The target was an SCP2 domain-containing protein from Pseudonocardiaceae, and its site was a mostly helical, largely nonpolar patch. The binder was a 119-residue nanobody. All structures and binding changes here were computed, not measured.

Target sequence: MLEALRSADLGQVEPRQFARIIAGASKAQLDTVVADRELREKVLGEIFRRMSAHLRPERAAELDAVVRWRLTGGADADGYDRFETVIRNGECAVSREPREKPRVTITVAPVDFFKLITHQATPAVMFVTGRLKVKGDLAFAAGLIGYFDLPKP

Starting nanobody: QVQLQESGGGLVQAGGSLRLSCAASGYPVRLLIMAWYRQAPGKEREFVAAIFPNGDIRYADSVKGRFTISRDNAKNTVYLQMNSLKPEDTAVYYCAAVRVVNGEMSLYWGQGTQVTVSS

Predicted complex (target, then binder):
Amino acid sequence: MLEALRSADLGQVEPRQFARIIAGASKAQLDTVVADRELREKVLGEIFRRMSAHLRPERAAELDAVVRWRLTGGADADGYDRFETVIRNGECAVSREPREKPRVTITVAPVDFFKLITHQATPAVMFVTGRLKVKGDLAFAAGLIGYFDLPKP
Amino acid sequence: QVQLQESGGGLVQAGGSLRLSCAASGYPVRLLIMAWYRQAPGKEREFVAAIFPNGDIRYADSVKGRFTISRDNAKNTVYLQMNSLKPEDTAVYYCAAVRVVNGEMSLYWGQGTQVTVSS
Repeated sequence: MLEALRSADLGQVEPRQFARIIAGASKAQLDTVVADRELREKVLGEIFRRMSAHLRPERAAELDAVVRWRLTGGADADGYDRFETVIRNGECAVSREPREKPRVTITVAPVDFFKLITHQATPAVMFVTGRLKVKGDLAFAAGLIGYFDLPKP
Repeated sequence: QVQLQESGGGLVQAGGSLRLSCAASGYPVRLLIMAWYRQAPGKEREFVAAIFPNGDIRYADSVKGRFTISRDNAKNTVYLQMNSLKPEDTAVYYCAAVRVVNGEMSLYWGQGTQVTVSS
């Protein structure tokens, strides 16, 4: 199952199948993925690419926001992998450079992030239990996943 | 406006029990995420337990098996039954409510109630 994540064809995996691979993996398997720096970067990069490509434009038409994602256990100076989703004019772009003040900063472990994007948990549940930290616009963070058409596994 | 009032704190010997209550007003607790947090002196506030509108319940590992969260919708009240108390459970306990409406979260806190567990 995790061998599909190592595949050079990761970008060609059908959206529902990609979600099934992630949702079907055990915690130990996902821990192995996130511990491998190159595999972690490949998988996270692909997830953010897919998120940006599947913004729901009818929901986001009037949205102008920068969301900073901080994935724990990363390689930057503060111990994170940082991704910024820039939502503007019904489009979403991914940036690795912190150029603008974010409307919200979300800090989460990668395995918990995988649960969010595969609909195994909600932002509210993760926030209440301390698995997701939010700085900035809390109300915006609660509805954030709903701006993206992410396949269910 | 959701308002929360905790009660039931006090001094208890190790091994003993206490029941905390959180009376809510202004919104039905059956529609809220109701949670307990605690803060010991010099430490950050930490999650203890939560009950969700759908009835799901979550506990911090440190209290699992000893604490029970429950909800009485008719009384608009949430409880925390704390058994087998340890000195490490000494803290101010806070009730919290999270209201989620149309993708917006609002967070409300009670004033807190002191729990002191003597050895």

Numbering runs sequentially along each chain rather than by an antibody scheme. In the starting model, binder Ile33, Phe47 and Val98 surrounded target Val128, whose backbone formed a hydrogen bond with binder Tyr37. Binder Phe52 and Arg58 met target Val125 and Thr129, respectively, while CDR3 reached across target Ala124, Phe127 and the helix spanning Leu138 to Gly143.

## Step 1: G103D

Variant G103D had a predicted affinity similar to that of the starting design and was not kept. In CDR3, Gly103 had formed a backbone-to-backbone hydrogen bond with target Gly143. Aspartate lost that bond and only grazed target Ala139, Ala142 and Gly143, apparently at little net cost.

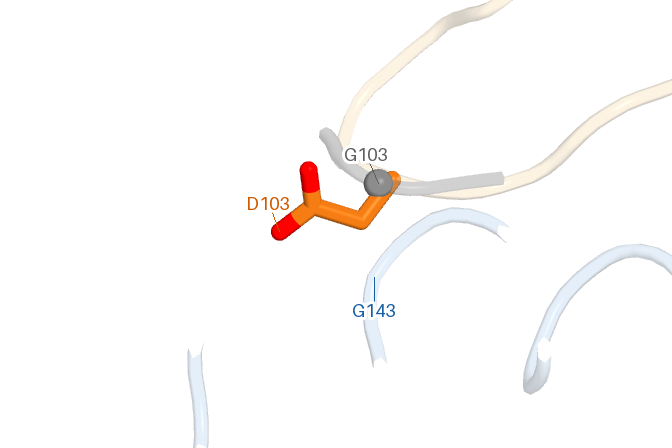
G103D beside target Gly143, with the old side chain in gray, the new one in orange and target residues in blue. Only one of the repeated predictions is pictured each time, with dashes for its possible hydrogen bonds; some don't hold up in repeat predictions, and the text doesn't count them.

## Step 2: A50M

After A50M, the predicted affinity was lower. Ala50, in CDR2, had made only glancing contact with target Val128, and the variant could not be placed reliably on the target. Methionine may have been too long for the available space. Alanine stayed.

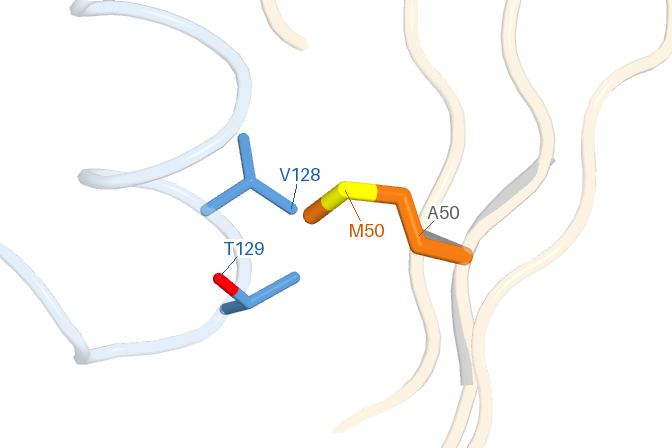
A50M laid onto the earlier design's pose, with target Val128 and Thr129.

## Step 3: G103N and L107Q

The variant carrying G103N and L107Q was predicted to engage the target more strongly than the starting design did. In CDR3, Asn103 kept the backbone hydrogen bond to target Gly143 and also settled against that residue. Binder Gln107 lay against target Phe127, as leucine had, but offered a polar tip. This step alone could not divide the credit, and both mutations were carried forward.

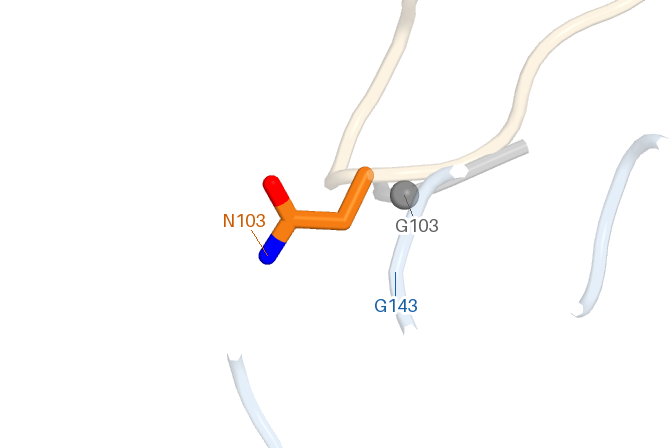
G103N beside target Gly143.

## Step 4: R58Q

For predicted binding, R58Q was neutral, and arginine stayed. Both side chains at this CDR2 position rested against target Thr129, suggesting that the contact did not need a positive charge.

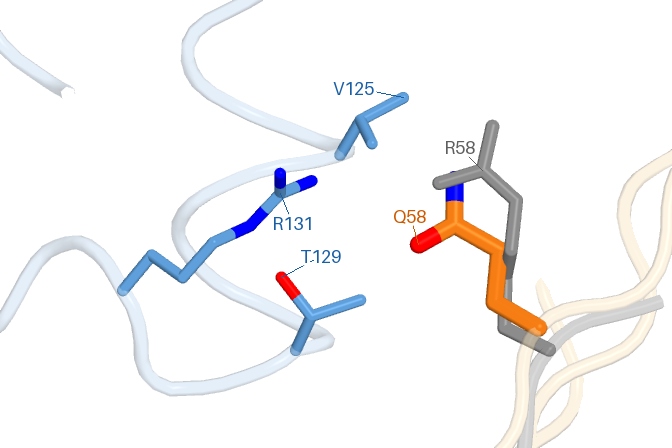
R58Q with target Val125, Thr129 and Arg131.

## Step 5: I33Y and F52D

The variant with I33Y and F52D had a far lower predicted affinity than the best design so far and was dropped. Ile33 in CDR1 had contacted target Val128, and Phe52 in CDR2 had covered target Val125. No dependable model of the new complex emerged. Crowding by tyrosine or a charge beside nonpolar valine could each have been responsible.

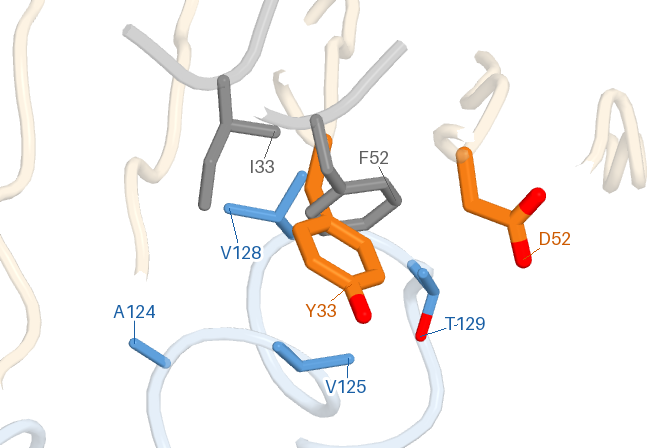
I33Y and F52D with target Ala124, Val125, Val128 and Thr129.

## Step 6: I33V

After I33V, the computed affinity fell, so isoleucine stayed. Binder Val33 still touched target Val128, but with one carbon fewer it probably filled the space less snugly.

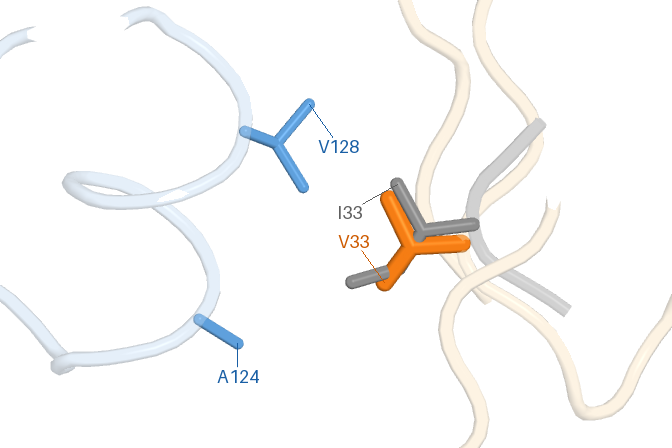
I33V with target Ala124 and Val128.

## Step 7: I33L

The I33L variant was predicted to engage the target far less strongly than the best design so far, and was set aside. Its placement was too uncertain to show what became of the contact with target Val128. Leucine matches isoleucine in size and hydrophobicity but branches farther from the backbone, which suggested that shape mattered here.

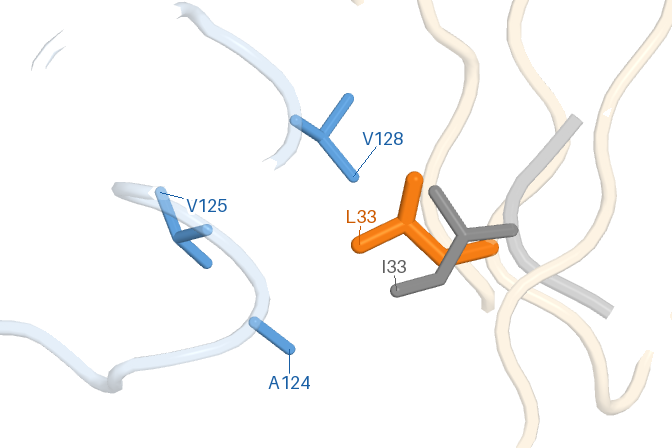
I33L with target Ala124, Val125 and Val128.

## Step 8: V98E and N103D

For modelled binding, V98E with N103D was highly detrimental, and neither was kept. These CDR3 positions had contacted target Val128 and Gly143, respectively, but the variant gave no trustworthy arrangement. Burying glutamate against a valine would be costly, although this pair alone could not establish the cause.

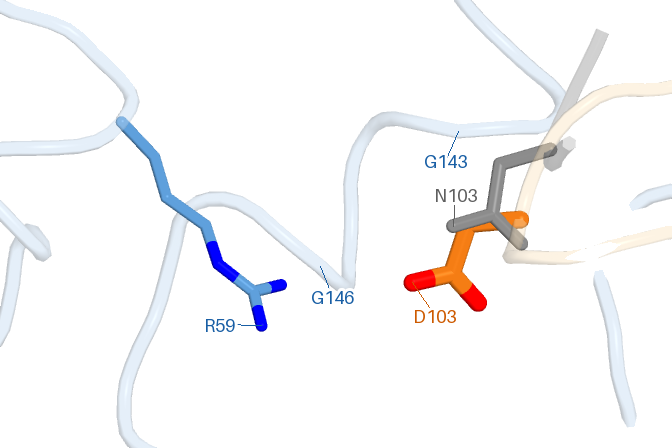
N103D with target Arg59, Gly143 and Gly146.

## Step 9: N103D

Variant N103D had about the same predicted affinity as the best design so far, and asparagine stayed. Aspartate preserved both the backbone hydrogen bond and the close contact with target Gly143. Its tolerance here pointed to V98E as the likely source of the loss in step 8.

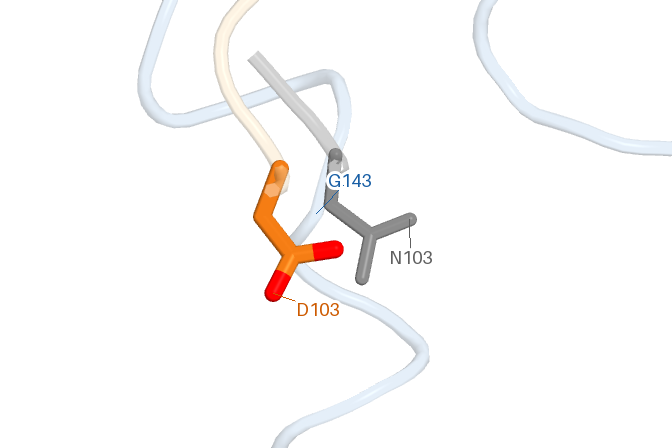
N103D beside target Gly143.

## Step 10: M105K

After M105K, the expected affinity was far lower, and methionine was retained. In CDR3, Met105 had nestled among target Ala124, Phe127, Leu138 and Ala142. Lysine kept only the Phe127 and Ala142 contacts, and binder Val98 also lost touch with target Val128. Both side chains are long and flexible, but this nonpolar hollow probably could not compensate for stripping water from a charged amine.

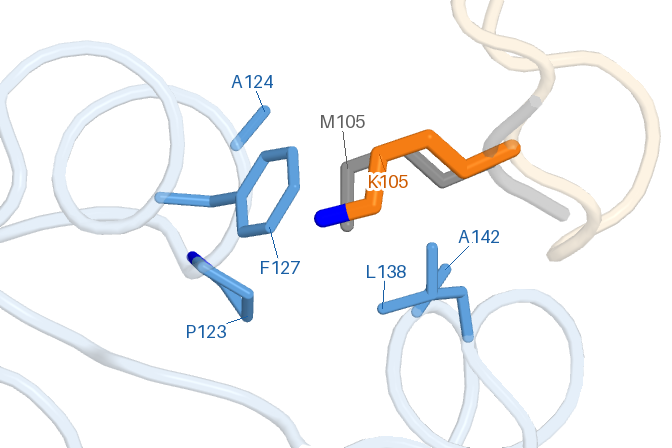
M105K with target Pro123, Ala124, Phe127, Leu138 and Ala142.

## Step 11: I33L and V98T

The variant with I33L and V98T was modelled as engaging the target far more weakly than the best design so far, and was dropped. Both binder positions still met target Val128, and Leu33 additionally reached target Ala124, so the contacts did not explain the loss. I33L alone had already been very damaging, leaving the effect of the more polar threonine unresolved.

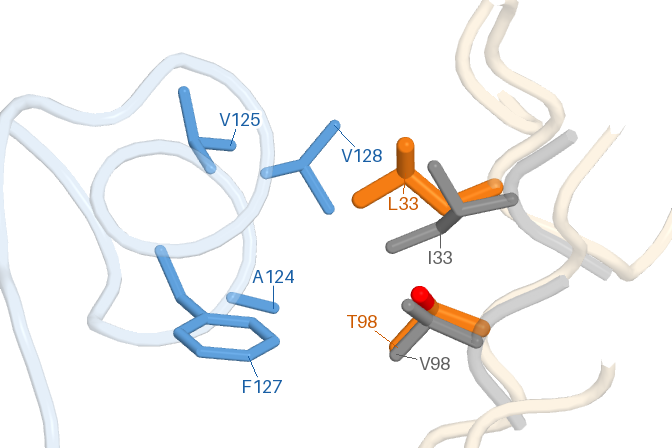
I33L and V98T with target Ala124, Val125, Phe127 and Val128.

## Step 12: R58Y

For predicted binding, R58Y was beneficial, and it joined G103N and L107Q in the best design so far. Binder Tyr58 kept the contact with target Thr129 and extended to Val125, while binder Phe52 gained a contact with target Val128. A broad aromatic ring probably covered this surface better than the flexible chain of arginine or glutamine.

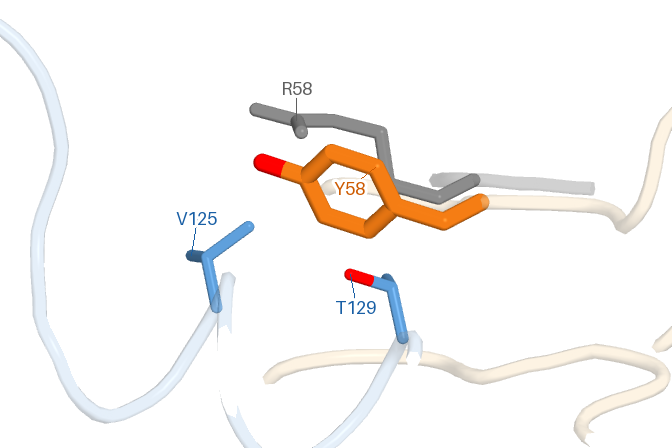
R58Y with target Val125 and Thr129.

## Step 13: Q107L

Variant Q107L had a lower predicted affinity than the best design so far, so glutamine stayed. Either side chain leaned on target Phe127, and the contacts offered no reason for the difference. The reversal did suggest that L107Q had contributed to the gain in step 3.

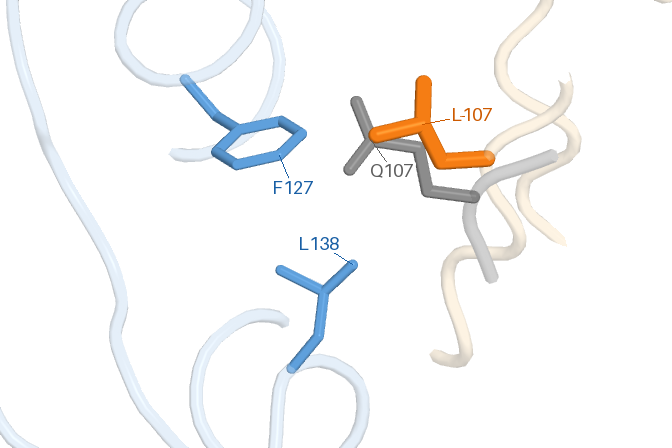
Q107L with target Phe127 and Leu138.

## Step 14: F52V

After F52V, the computed affinity was about the same, and the mutation was not adopted. Binder Phe52 had spanned target Ala124, Val125 and Val128, whereas valine reached only Val125. Its neighbours appeared to compensate: binder Ile33 picked up target Ala124 and Val125, and binder Tyr37 came to rest against target Val128.

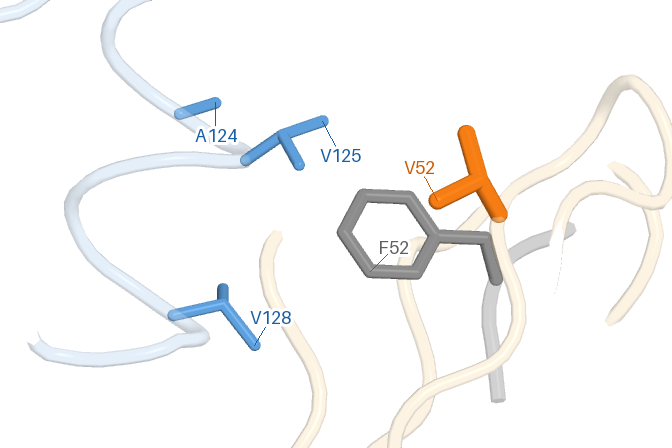
F52V with target Ala124, Val125 and Val128.

## Step 15: F52I

The F52I variant was predicted to engage the target about as strongly as the best design so far, and phenylalanine stayed. Isoleucine likewise touched only target Val125, while binder Ile33 gained target Ala124. A smaller nonpolar side chain again seemed sufficient.

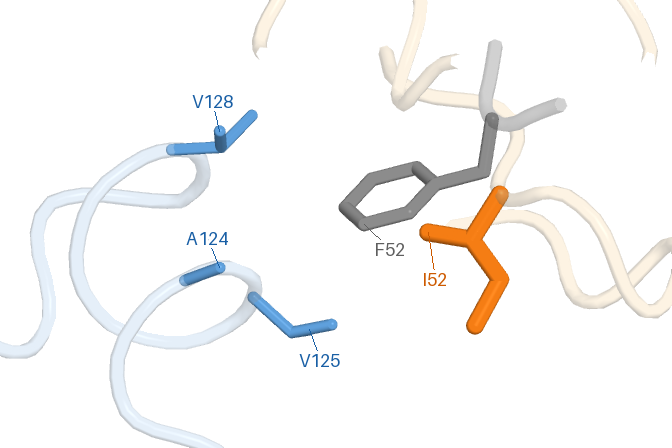
F52I with target Ala124, Val125 and Val128.

## Step 16: E104R

For modelled binding, E104R was beneficial, and it was kept. This CDR3 residue lay against target Ala139 both before and after. Reversing the charge may have improved longer-range electrostatics, but no new contact accounted for the gain.

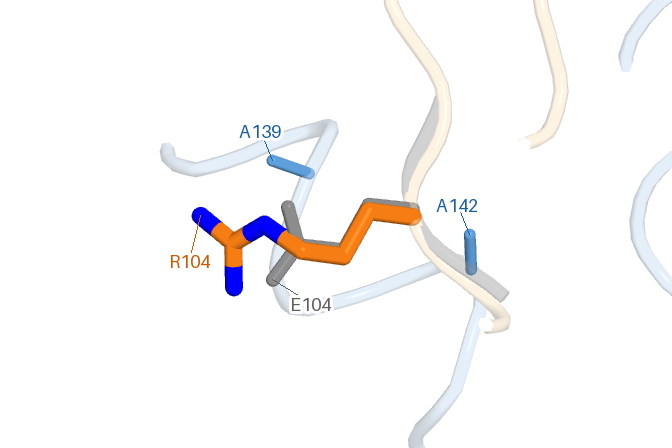
E104R with target Ala139 and Ala142.

## The resulting design

The best design overall combined R58Y, G103N, E104R and L107Q. Its predicted binding was far better than that of the start, and its interface was modelled with moderate confidence.

Final nanobody: QVQLQESGGGLVQAGGSLRLSCAASGYPVRLLIMAWYRQAPGKEREFVAAIFPNGDIYYADSVKGRFTISRDNAKNTVYLQMNSLKPEDTAVYYCAAVRVVNNRMSQYWGQGTQVTVSS

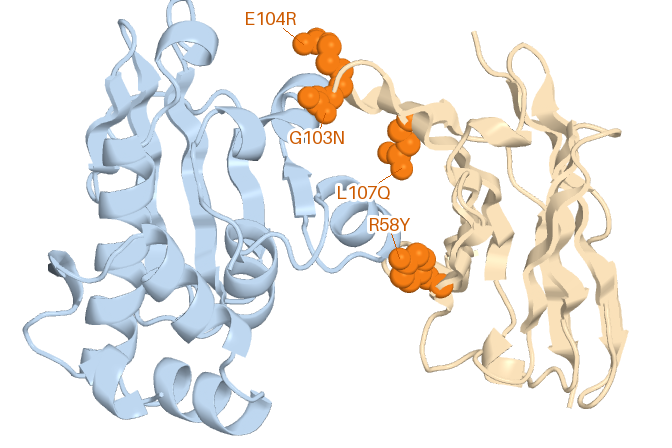
The whole final complex, with the target in pale blue, the binder in pale orange and side chains that differ from the start as orange spheres.

## What the target wants

The predictions favored a closely fitted, nonpolar surround for target Val128, built from binder Ile33, Phe47 and Val98. Isoleucine was preferred at position 33 over valine and especially leucine, and alanine over methionine at nearby position 50. Binder Phe47 and the hydrogen-bonding Tyr37 were never varied. A second anchor was binder Met105, lodged among target Ala124, Phe127, Leu138 and Ala142.

Around this core, the predictions favored an aromatic tyrosine at binder position 58, a positive arginine at 104 and a polar glutamine at 107. Position 52 accepted phenylalanine, valine or isoleucine, and position 103, which bonded through its backbone, did about equally well with asparagine or aspartate. They argued against reshaping binder Ile33, adding bulk at 50, and placing charge against the nonpolar patch at 105 and probably 98.